The target is COG1872, from a Nitrospirota bacterium.

Target sequence: MSHRLSSSPEVDKSVIKQGAKGAHVSVIVSPRASKSEVMGVYDGALKVRITAAPVDGAANEKLIITLARFFGAPKSSISILRGEASRKKTVCIEGISAAKALEVIGG

Starting antibody Fv: VH: QVQLQQSDAELVKPGASVKISCKASGYTFTDYRMHWAKQKPEQGLEWIGYIIPYNGDTKYNEKFKGKATLTADKSSSTAYMQLNSLTSEDSAVYFCKRGGFRHWGQGTTLTVSS VL: DIQMTQSPASLSVSVGETVTITCRASENVFFLLAWYQQKQGKSPQLLVYAADTLADGVPSRFSGSGSGTQYSLKINSLQSEDFGSYYCQHGGRTPYTFGGGTRLEIK

Predicted complex (target, then binder):
């Protein structure tokens, strides 16, 4: 049955989900890039290129900075929920809805 | 209610620059990106780029790098697009569009004539 | 860049008919696709976002569908106010390109 105007269900579940404190975004990190930037959605995850090496907290800190810039949000609103040591991560953007995150990611 | 009010139509000479404004109201300006698009008569829409008013970051379609410059003034809730070195190919209607798909400005017609 | 191929470029139909407009992306855009209607001299108006979510206030005779690289807008029981131009736009990654448009005209 249609849940007219529920912003969350129209969002691809593999990229964005609604969490209690904000939007949860599936992210895949591509390390050792020449520039840190969000590349867009690939394979159902938000692909982010990061200049830092993949094996320490520097990559995660650079990811948070890059996502804060991309979402236009403070660094403190962004945290890694799962996959801190993995290229495949789940990130929370605190204070925004899944619908808002979809708007940012998809233009 | 969300409104995006663009500046009036412009008639300018080749080689000039123009700055089109988009005044936002009815929402928190820094919460949403502002996108810009170009439409020539009988042609489709082209995405120019966006600005993030929260931090001033921009992203441009490569076709418009050097042609367009996007800025935002948080104190007046106004986004701007400057178009440089105008030619007849720049004659078009230009739209601002808030992030989130739905809200568009009314369009600003630019005519570049010799 | 992701190319969008929209078809048909124009279509001449009568009130009451059903039409389908298609957009094909050169790469998977993961449901990040919006449909707009544009009347001559007016701004584009949102019909559908996230491939299949109907925007508020849009008549239920409009529907979006598709996945991967293939997306469609369907208009059932065409009304006189539905004539105009239609555009898709993907949100997969920048540049957020539009389809070439479909002009829907009265037969």
């Amino acid at each position: 049955m249609s849940h007219r105007l529920s912003s969350s269900p129209e969002v691809d579940k593999s990229v964005i989900k609604q969490g209690a404190k904000g939007a949860h975004v599936s992210v895949i990190v591509s390390p050792r890039a020449s520039k840190s930037e969000v590349m867009g959605v690939y394979d159902g995850a938000l692909k982010v290129r990061i200049t830092a090496a993949p094996v320490d907290g520097a990559a995660n800190e650079k990811l948070i900075i890059t996502l804060a810039r991309f979402f236009g949000a403070p660094k403190s609103s962004i945290s890694i929920l799962r996959g801190e040591a993995s290229r495949k991560k789940t990130v929370c953007i605190e204070g925004i809805s899944a619908a808002k995150a979809l708007e940012v990611i998809g233009g | 209610q969300v409104q995006l009010q663009q500046s009036d139509a412009e008639l300018v000479k080749p080689g000039a620059s123009v700055k089109i404004s988009c005044k936002a109201s009815g929402y928190t300006f820094t919460d949403y990106r502002m996108h810009w698009a170009k439409q020539k008569p009988e042609q489709g829409l082209e995405w120019i780029g966006y600005i993030i008013p929260y931090n001033g970051d921009t992203k441009y379609n490569e076709k418009f790098k050097g042609k367009a410059t996007l800025t935002a003034d948080k104190s007046s809730s106004t986004a701007y697009m400057q178009l440089n070195s105008l030619t007849s190919e720049d004659s078009a209607v230009y739209f601002c569009k808030r992030g989130g798909f739905r809200h568009w400005g009314q369009g600003t017609t630019l005519t570049v004539s010799s | 860049d992701i190319q969008m191929t929209q078809s048909p470029a124009s279509l001449s139909v009568s009130v009451g008919e059903t039409v389908t407009i298609t957009c094909r992306a050169s790469e998977n855009v993961f449901f990040l696709l919006a449909w707009y209607q544009q009347k001559q001299g007016k701004s584009p108006q949102l019909l559908v976002y996230a491939a299949d979510t109907l925007a508020d206030g849009v008549p239920s005779r409009f529907s979006g569908s598709g996945s991967g690289t293939q997306y469609s807008l369907k208009i059932n029981s065409l009304q006189s106010e539905d004539f105009g131009s239609y555009y898709c736009q993907h949100g997969g990654r920048t540049p957020y390109t539009f389809g070439g448009g479909t002009r829907l005209e009265i037969k």

All structures and binding changes here were predicted by a computational model, not measured.

The first design combined heavy Arg33→Asn and Phe101→Tyr with light Gly91→Asp and Gly92→Leu (numbered sequentially along each chain). Arg33 had hydrogen-bonded to the target backbone at Phe70 and Val104, and Gly92 at Val41, while Phe101 and Gly91 lay by target Gly106. Scoring these mutations suggested far poorer binding. The model could not place the variant reliably, leaving the cause unclear, and the starting antibody remained the parent.

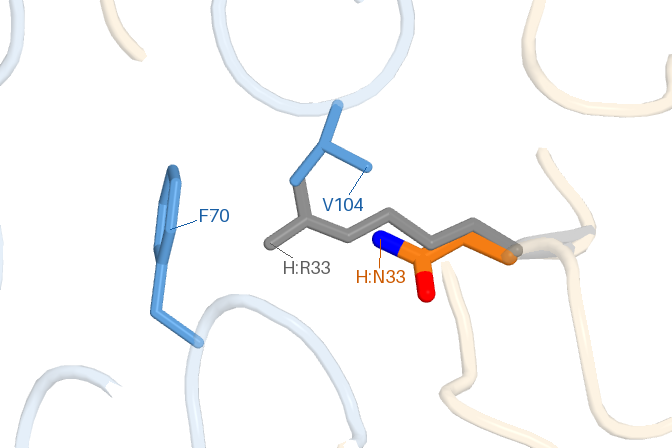
Heavy Arg33→Asn overlaid on the parent's pose near target Phe70 and Val104, with the old side chain gray, the new one orange and target residues blue. In every panel, a dashed line is a polar contact in that particular model; the description keeps to bonds found in a majority of the models.

Heavy Ile52→Gln and Asn55→Ser changed residues that had rested against target Phe70 and bonded to the backbone of target Arg69, respectively. In this variant, predicted recognition was poorer than in the parent. Gln52 only grazed Phe70, Ser55 touched Arg69 without the bond, and heavy Lys97 lost its hydrogen bond to target Gly107. A polar glutamine may suit the aromatic ring less well than isoleucine.

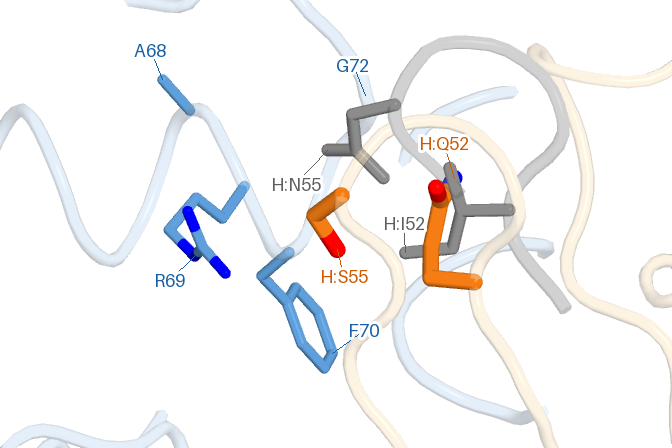
Heavy Ile52→Gln and Asn55→Ser beside target Arg69, Phe70 and Gly72.

Next came heavy Tyr54→Lys and light Tyr96→Phe. The heavy tyrosine had lain against target Gly72 and Ala73, the light one against target Gly107. Our model estimated that the pair boosted binding, and this design became the parent. Lys54 hydrogen-bonded to the Gly72 backbone, Phe96 contacted both target Gly106 and Gly107, and light Arg93 gained a bond to target Val41. Lysine can donate to an exposed loop carbonyl, which may have helped, though neither mutation was tested alone.

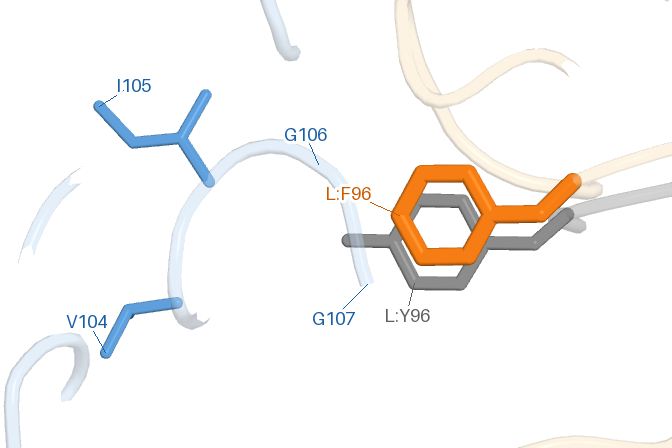
Light Tyr96→Phe beside target Val104 through Gly107.

Heavy Asp31→Ser, Arg33→Lys and Phe101→Tyr were joined by light Gly91→His. On the target, Asp31 had bonded to Lys100 and Arg33 to Phe70 and Val104, while Phe101 covered the helix end that Gly91 skimmed. The predicted effect on binding was negative. Lys33 bonded to target Val104 and Gly107, and His91 to target Gly106, but heavy Ile52 and Lys54 let go of target Phe70 and Gly72. The new bonds apparently did not repay those losses.

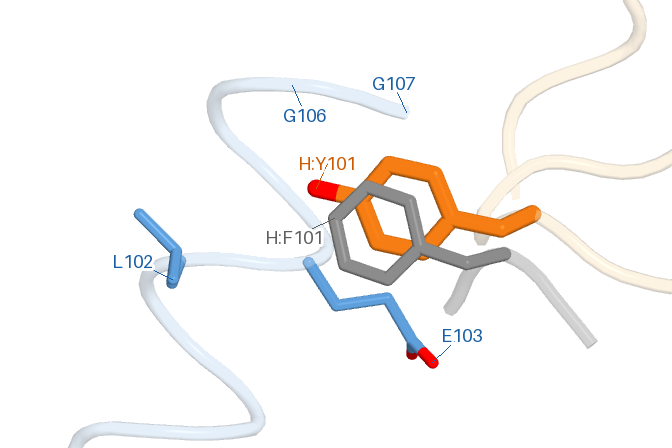
Heavy Phe101→Tyr with target Leu102, Glu103, Gly106 and Gly107.

Heavy Phe101→Tyr appeared again, now with light Phe31→Tyr, Gly91→Ala and Phe96→Tyr. Phe31 had touched target Glu10 and Lys13, and the others faced target Leu102 through Gly107. Scoring the combination suggested much poorer binding. Tyr101 lacked the Leu102 and Gly107 contacts, Tyr96 only brushed target Ile105, and heavy Asn55 lost its bond to target Arg69. Added hydroxyls may fit badly around this helix end, although Ala91 could also have contributed.

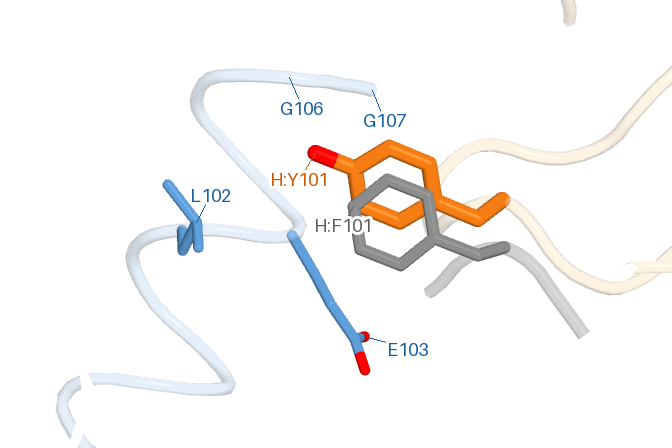
Heavy Phe101→Tyr near target Leu102, Glu103 and Gly106.

Another design carried heavy Tyr32→Asn and Phe101→Lys with light Gly92→Gln and Phe96→Leu. Tyr32 had skimmed target Lys100 and Glu103, both phenylalanines had covered target Gly106 and Gly107, and Gly92 had bonded to target Val41. Predicted recognition was far poorer than in the parent. No dependable pose emerged, so the loss of aromatic surface was only a possible cause.

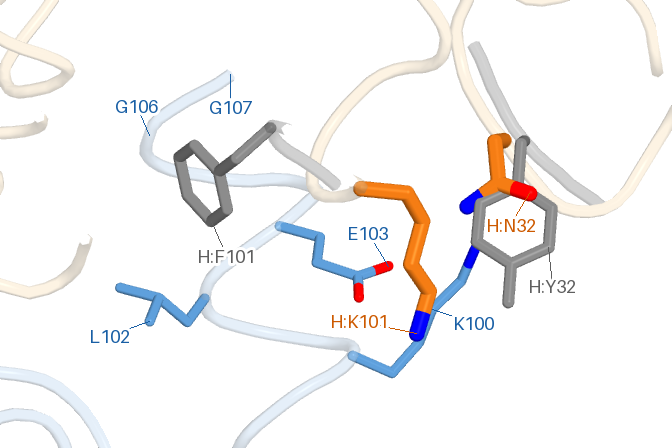
Heavy Phe101→Lys and Tyr32→Asn overlaid on the parent's pose near target Lys100, Glu103 and Gly106.

Heavy Arg33→His and Phe101→Trp came with light Thr53→Ser and Gly92→Ala. Arg33 had held target Phe70 and Val104, Phe101 the helix end, and Gly92 target Val41, while Thr53 had no lasting contact. Our model estimated that this set strengthened binding, and all four mutations passed into the new parent.

His33 kept the bond to Phe70 and nestled against both Phe70 and Val104. Trp101 lay across target Leu102, Glu103 and Gly106 and hydrogen-bonded to the Gly106 backbone. Ala92 preserved the Val41 bond, Ser53 grazed target Glu10, and heavy Lys59 gained a bond to target Val38. Rings that both pack and donate a hydrogen bond plausibly suit helix ends, where carbonyls are exposed, but the credit belongs to the whole set.

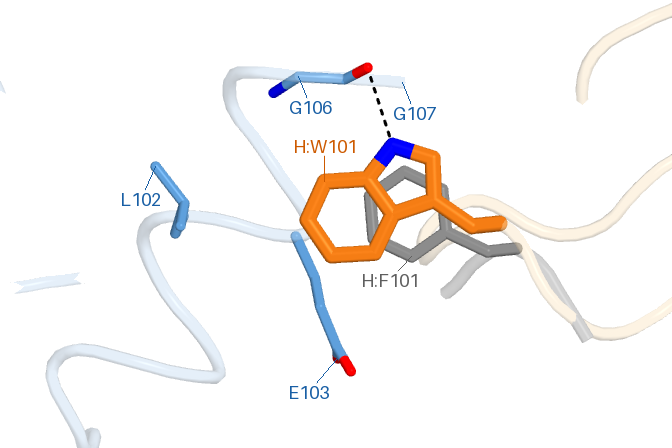
Heavy Phe101→Trp with target Leu102, Glu103, Gly106 and Gly107.

The heavy chain then received His35→Thr, Lys54→Gln, Asn55→Asp and Lys59→Arg, at positions contacting target Gly107, Gly72, Arg69 and Glu37, respectively. The computed effect on binding was strongly negative. Arg59 kept the Glu37 salt bridge and Thr35 bonded to Gly107, but Gln54 and Asp55 lost their bonds to the target backbone, and heavy Asp57 traded target Arg69 for Lys35. Aspartate's side chain cannot donate a hydrogen bond as asparagine's does, which probably contributed.

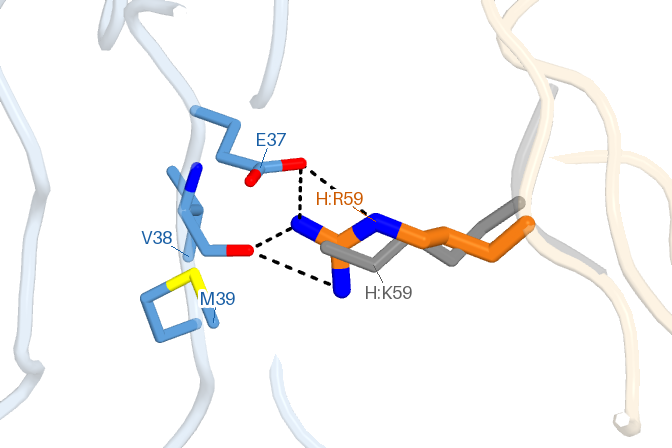
Heavy Lys59→Arg beside target Glu37, Val38 and Met39.

Heavy His33→Leu and Gly99→Ser were paired with light Tyr49→His and Asp52→Tyr. His33 had bonded to target Phe70, Gly99 had brushed target Gly107, and Asp52 had formed a salt bridge with target Lys13. Tyr49, in the framework, had no stable contact. Scoring this design suggested far weaker binding. Leu33 still touched Phe70 without the bond, Tyr52 left Lys13, and heavy Lys54 released target Gly72. Losing these polar anchors was a likely cause.

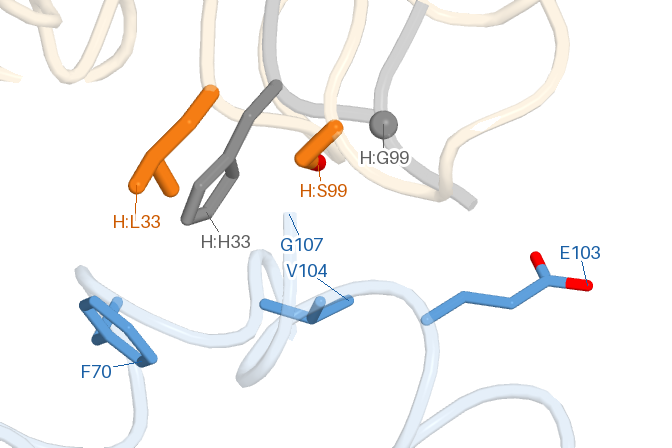
Heavy His33→Leu and Gly99→Ser near target Phe70, Val104 and Gly107.

The light chain next took Phe31→Trp, Leu54→Met, Ala92→Thr and Phe96→Asn. On the target, Phe31 had touched Lys13, Ala92 had bonded to Val41, and Phe96 had only skimmed Ile105 and Gly107. Leu54 had no regular partner. Predicted recognition about equalled that of the parent, which was kept. Trp31, Met54 and Asn96 made no lasting contact, but Thr92 retained the backbone bond and leaned on Val41, and heavy Tyr32 bonded to target Glu103. Gains and losses may have cancelled.

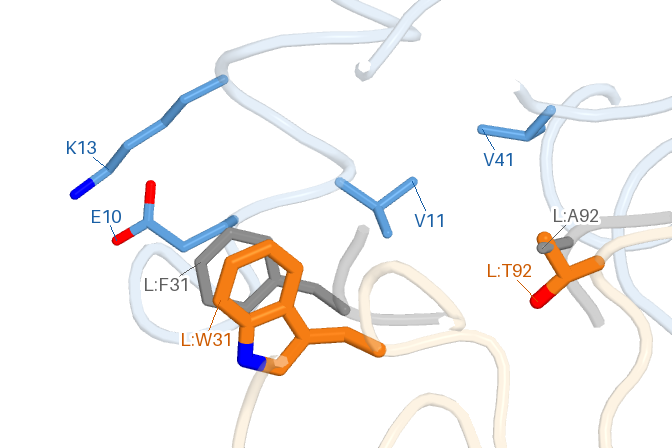
Light Ala92→Thr and Phe31→Trp with target Glu10, Lys13 and Val41.

Light Gly91→Arg and Phe96→Tyr altered two residues in faint contact with target Ile105 and its neighbors. Our model estimated that they diminished binding. Arg91 bonded to the target Gly106 backbone, but heavy Lys59 and Lys97 lost their bonds to target Val38 and Gly107. Extra bulk here may have disturbed the heavy chain's fit.

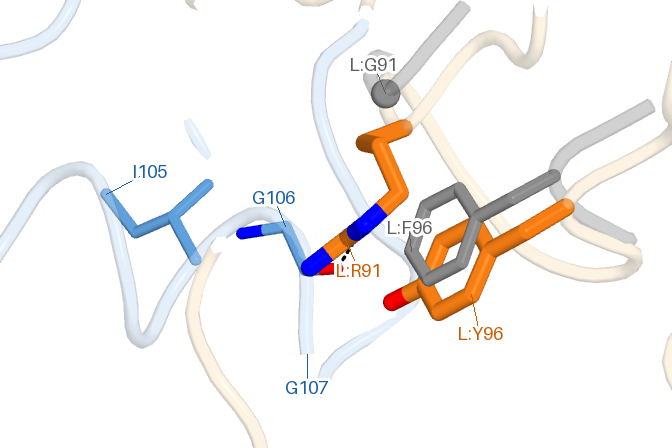
Light Gly91→Arg and Phe96→Tyr beside target Ile105, Gly106 and Gly107.

Heavy Gly100→Thr and light Gly91→Leu replaced glycines that had grazed the target, the first at Glu103 and Gly107, the second at Ile105 and Gly106. The modelled effect on binding was sharply negative. Neither side chain added contact, the antibody shifted, and heavy Asp31, Lys59 and Lys97 lost hydrogen bonds. The glycines probably left room for the target helix to seat.

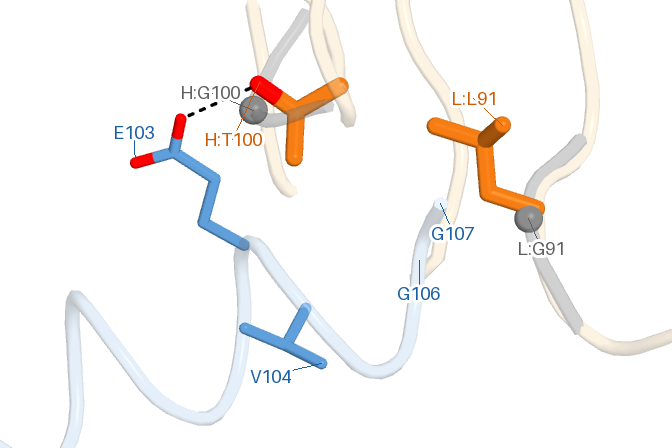
Heavy Gly100→Thr and light Gly91→Leu near target Glu103, Gly106 and Gly107.

Heavy Asp31→Tyr was tried with light Arg93→Phe. The Asp31 backbone had bonded to target Lys100, while Arg93 lay along target Gly40 and Tyr42 and bonded to Val41 between them. Scoring the pair suggested poorer binding. Tyr31 kept its bond, Phe93 kept only the packing, and heavy Lys59 lost its bond to target Val38. These modest changes did not clearly explain the drop.

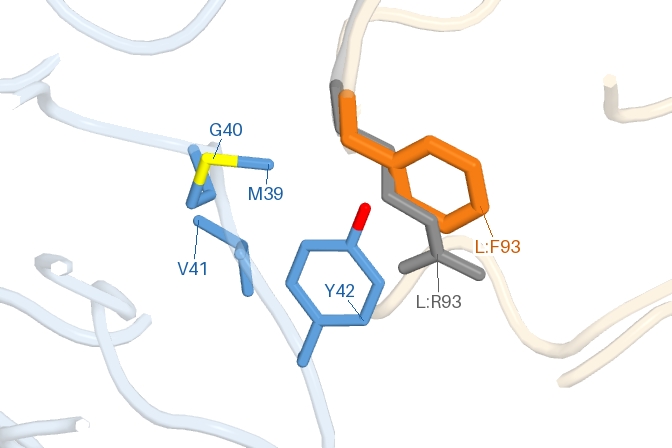
Light Arg93→Phe along target Met39 through Tyr42.

Light Tyr49→Asn and Asp52→Gln revisited the framework tyrosine, which lacked a steady partner, and the aspartate paired with target Lys13. In this variant, predicted recognition fell far below the parent's. Neither new residue engaged the target, the pose moved, and light Phe31 also left Lys13. The salt bridge may have steadied the light chain, though Tyr49 could have mattered indirectly.

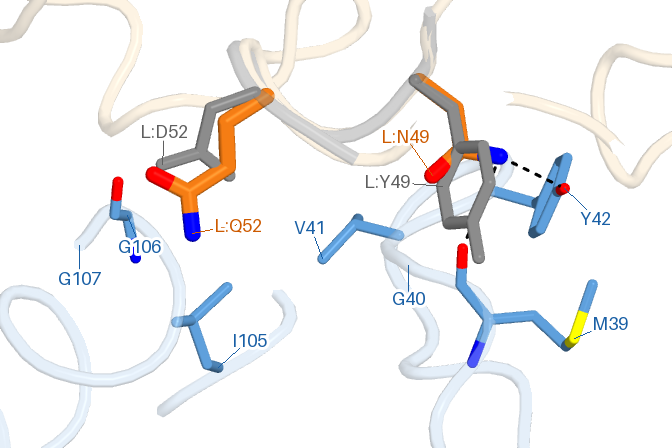
Light Asp52→Gln and Tyr49→Asn, with the parent overlaid on the new pose, and target Met39 through Tyr42 and Ile105 through Gly107.

Heavy Gly100→Arg accompanied light Phe30→Tyr, Phe31→Met and Ser53→Ala. On the target, Phe30 had covered Val41 through Gly44 and Phe31 had met Lys13, while Gly100 brushed Glu103 and Ser53 brushed Glu10. Our model estimated that binding weakened. Arg100 reached target Leu102 and Tyr30 bonded to target Asp43, but the pose shifted and heavy Trp101 lost Leu102. The long arginine may have crowded the tryptophan.

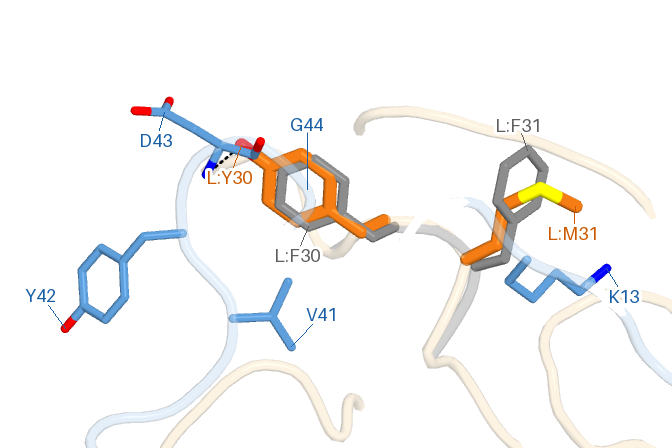
Light Phe30→Tyr and Phe31→Met with target Lys13 and Val41 through Gly44.

Heavy Lys54→Tyr and Gly100→Glu were combined with light Asp52→Ser and Phe96→Tyr. Lys54 had bonded to target Gly72 and Asp52 to target Lys13, while the other two skimmed the helix end. The expected effect on binding was strongly negative. The model found no trustworthy arrangement, but removing those anchors and putting an acid near target Glu103 could both have hurt.

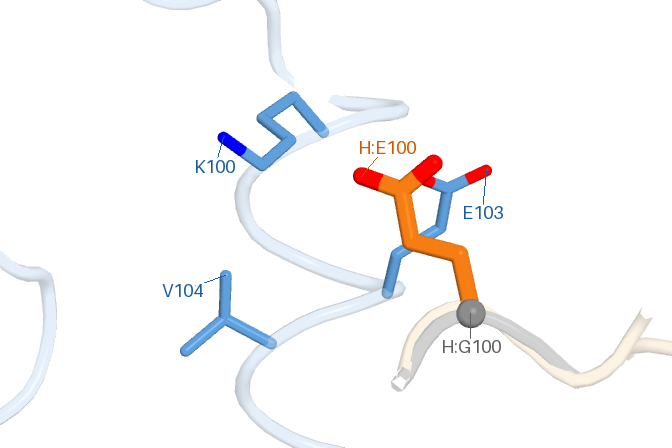
Heavy Gly100→Glu overlaid on the parent's pose near target Lys100, Glu103 and Val104.

Light Phe31→Tyr and Arg93→Tyr changed residues touching target Lys13 and target Gly40 through Tyr42, respectively. Scoring them suggested essentially unchanged binding, so the parent stayed. Both tyrosines preserved the packing, and the lost bond from Arg93 to target Val41 appeared dispensable.

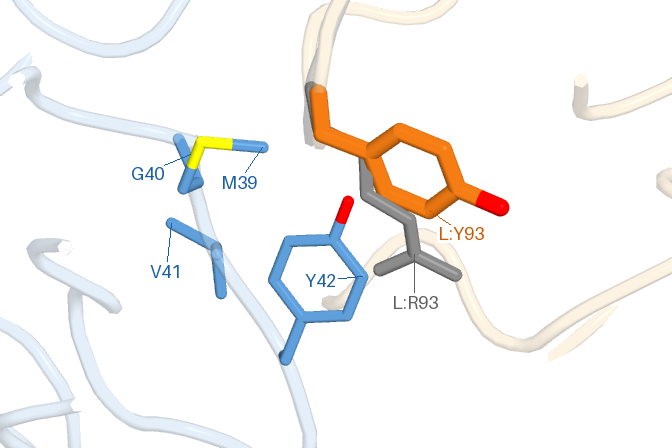
Light Arg93→Tyr along target Met39 through Tyr42.

Heavy Lys97→Tyr and Gly99→Tyr went in with light Asp52→Tyr and Arg93→Phe. Lys97 had bonded to target Gly107, which Gly99 grazed, while Asp52 held target Lys13 and Arg93 target Val41. Predicted recognition was far poorer than in the parent. The complex could not be modelled with confidence, so crowding near Gly107 and the loss of charged partners remained guesses.

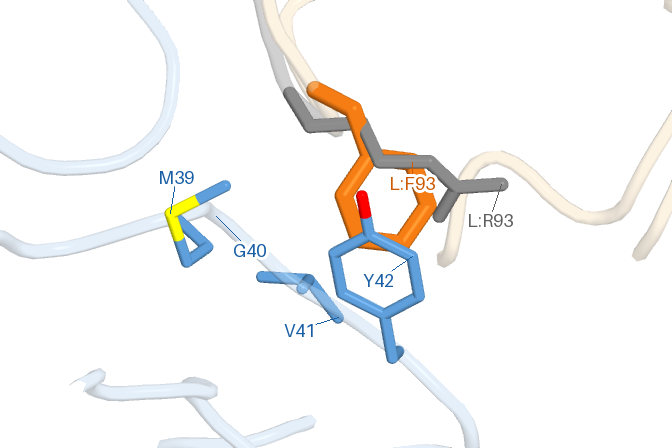
Light Arg93→Phe overlaid on the parent's pose beside target Met39 through Tyr42.

The best design overall was the seventh, carrying heavy Arg33→His, Tyr54→Lys and Phe101→Trp with light Thr53→Ser, Gly92→Ala and Tyr96→Phe. It was predicted to bind far better than the start, with a confidently modelled interface.

Final antibody Fv: VH: QVQLQQSDAELVKPGASVKISCKASGYTFTDYHMHWAKQKPEQGLEWIGYIIPKNGDTKYNEKFKGKATLTADKSSSTAYMQLNSLTSEDSAVYFCKRGGWRHWGQGTTLTVSS VL: DIQMTQSPASLSVSVGETVTITCRASENVFFLLAWYQQKQGKSPQLLVYAADSLADGVPSRFSGSGSGTQYSLKINSLQSEDFGSYYCQHGARTPFTFGGGTRLEIK

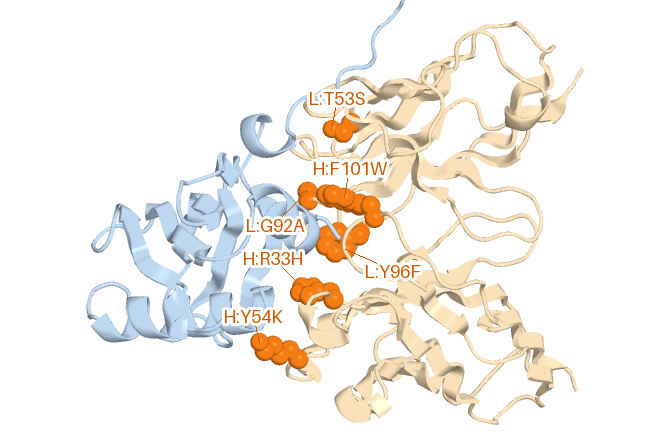
The final complex, with the target pale blue, the antibody pale orange and side chains that differ from the start as orange spheres.

Against this target, the predictions favored hydrogen bonds to exposed backbone, backed by close packing. On the heavy chain, that meant rings able to donate a bond, His33 at target Phe70 and Trp101 at target Gly106, plus the donors Lys54, Asn55 and Lys97 at target Gly72, Arg69 and Gly107. Nonpolar heavy Ile52 suited target Phe70, and opposite charges paired heavy Asp57, heavy Lys59 and light Asp52 with target Arg69, Glu37 and Lys13. Around target Val41, the predictions favored an aromatic at light 30 and a backbone bond from light 92, while light 31 and 93 tolerated tyrosine.

They disfavored designs that replaced light Asp52, restored light Tyr96, or enlarged heavy Gly99, heavy Gly100 or light Gly91. Those mutations always came with others, so each is a warning drawn from a pattern. Repeatedly, a new contact failed to improve predicted binding when existing backbone bonds were lost alongside it.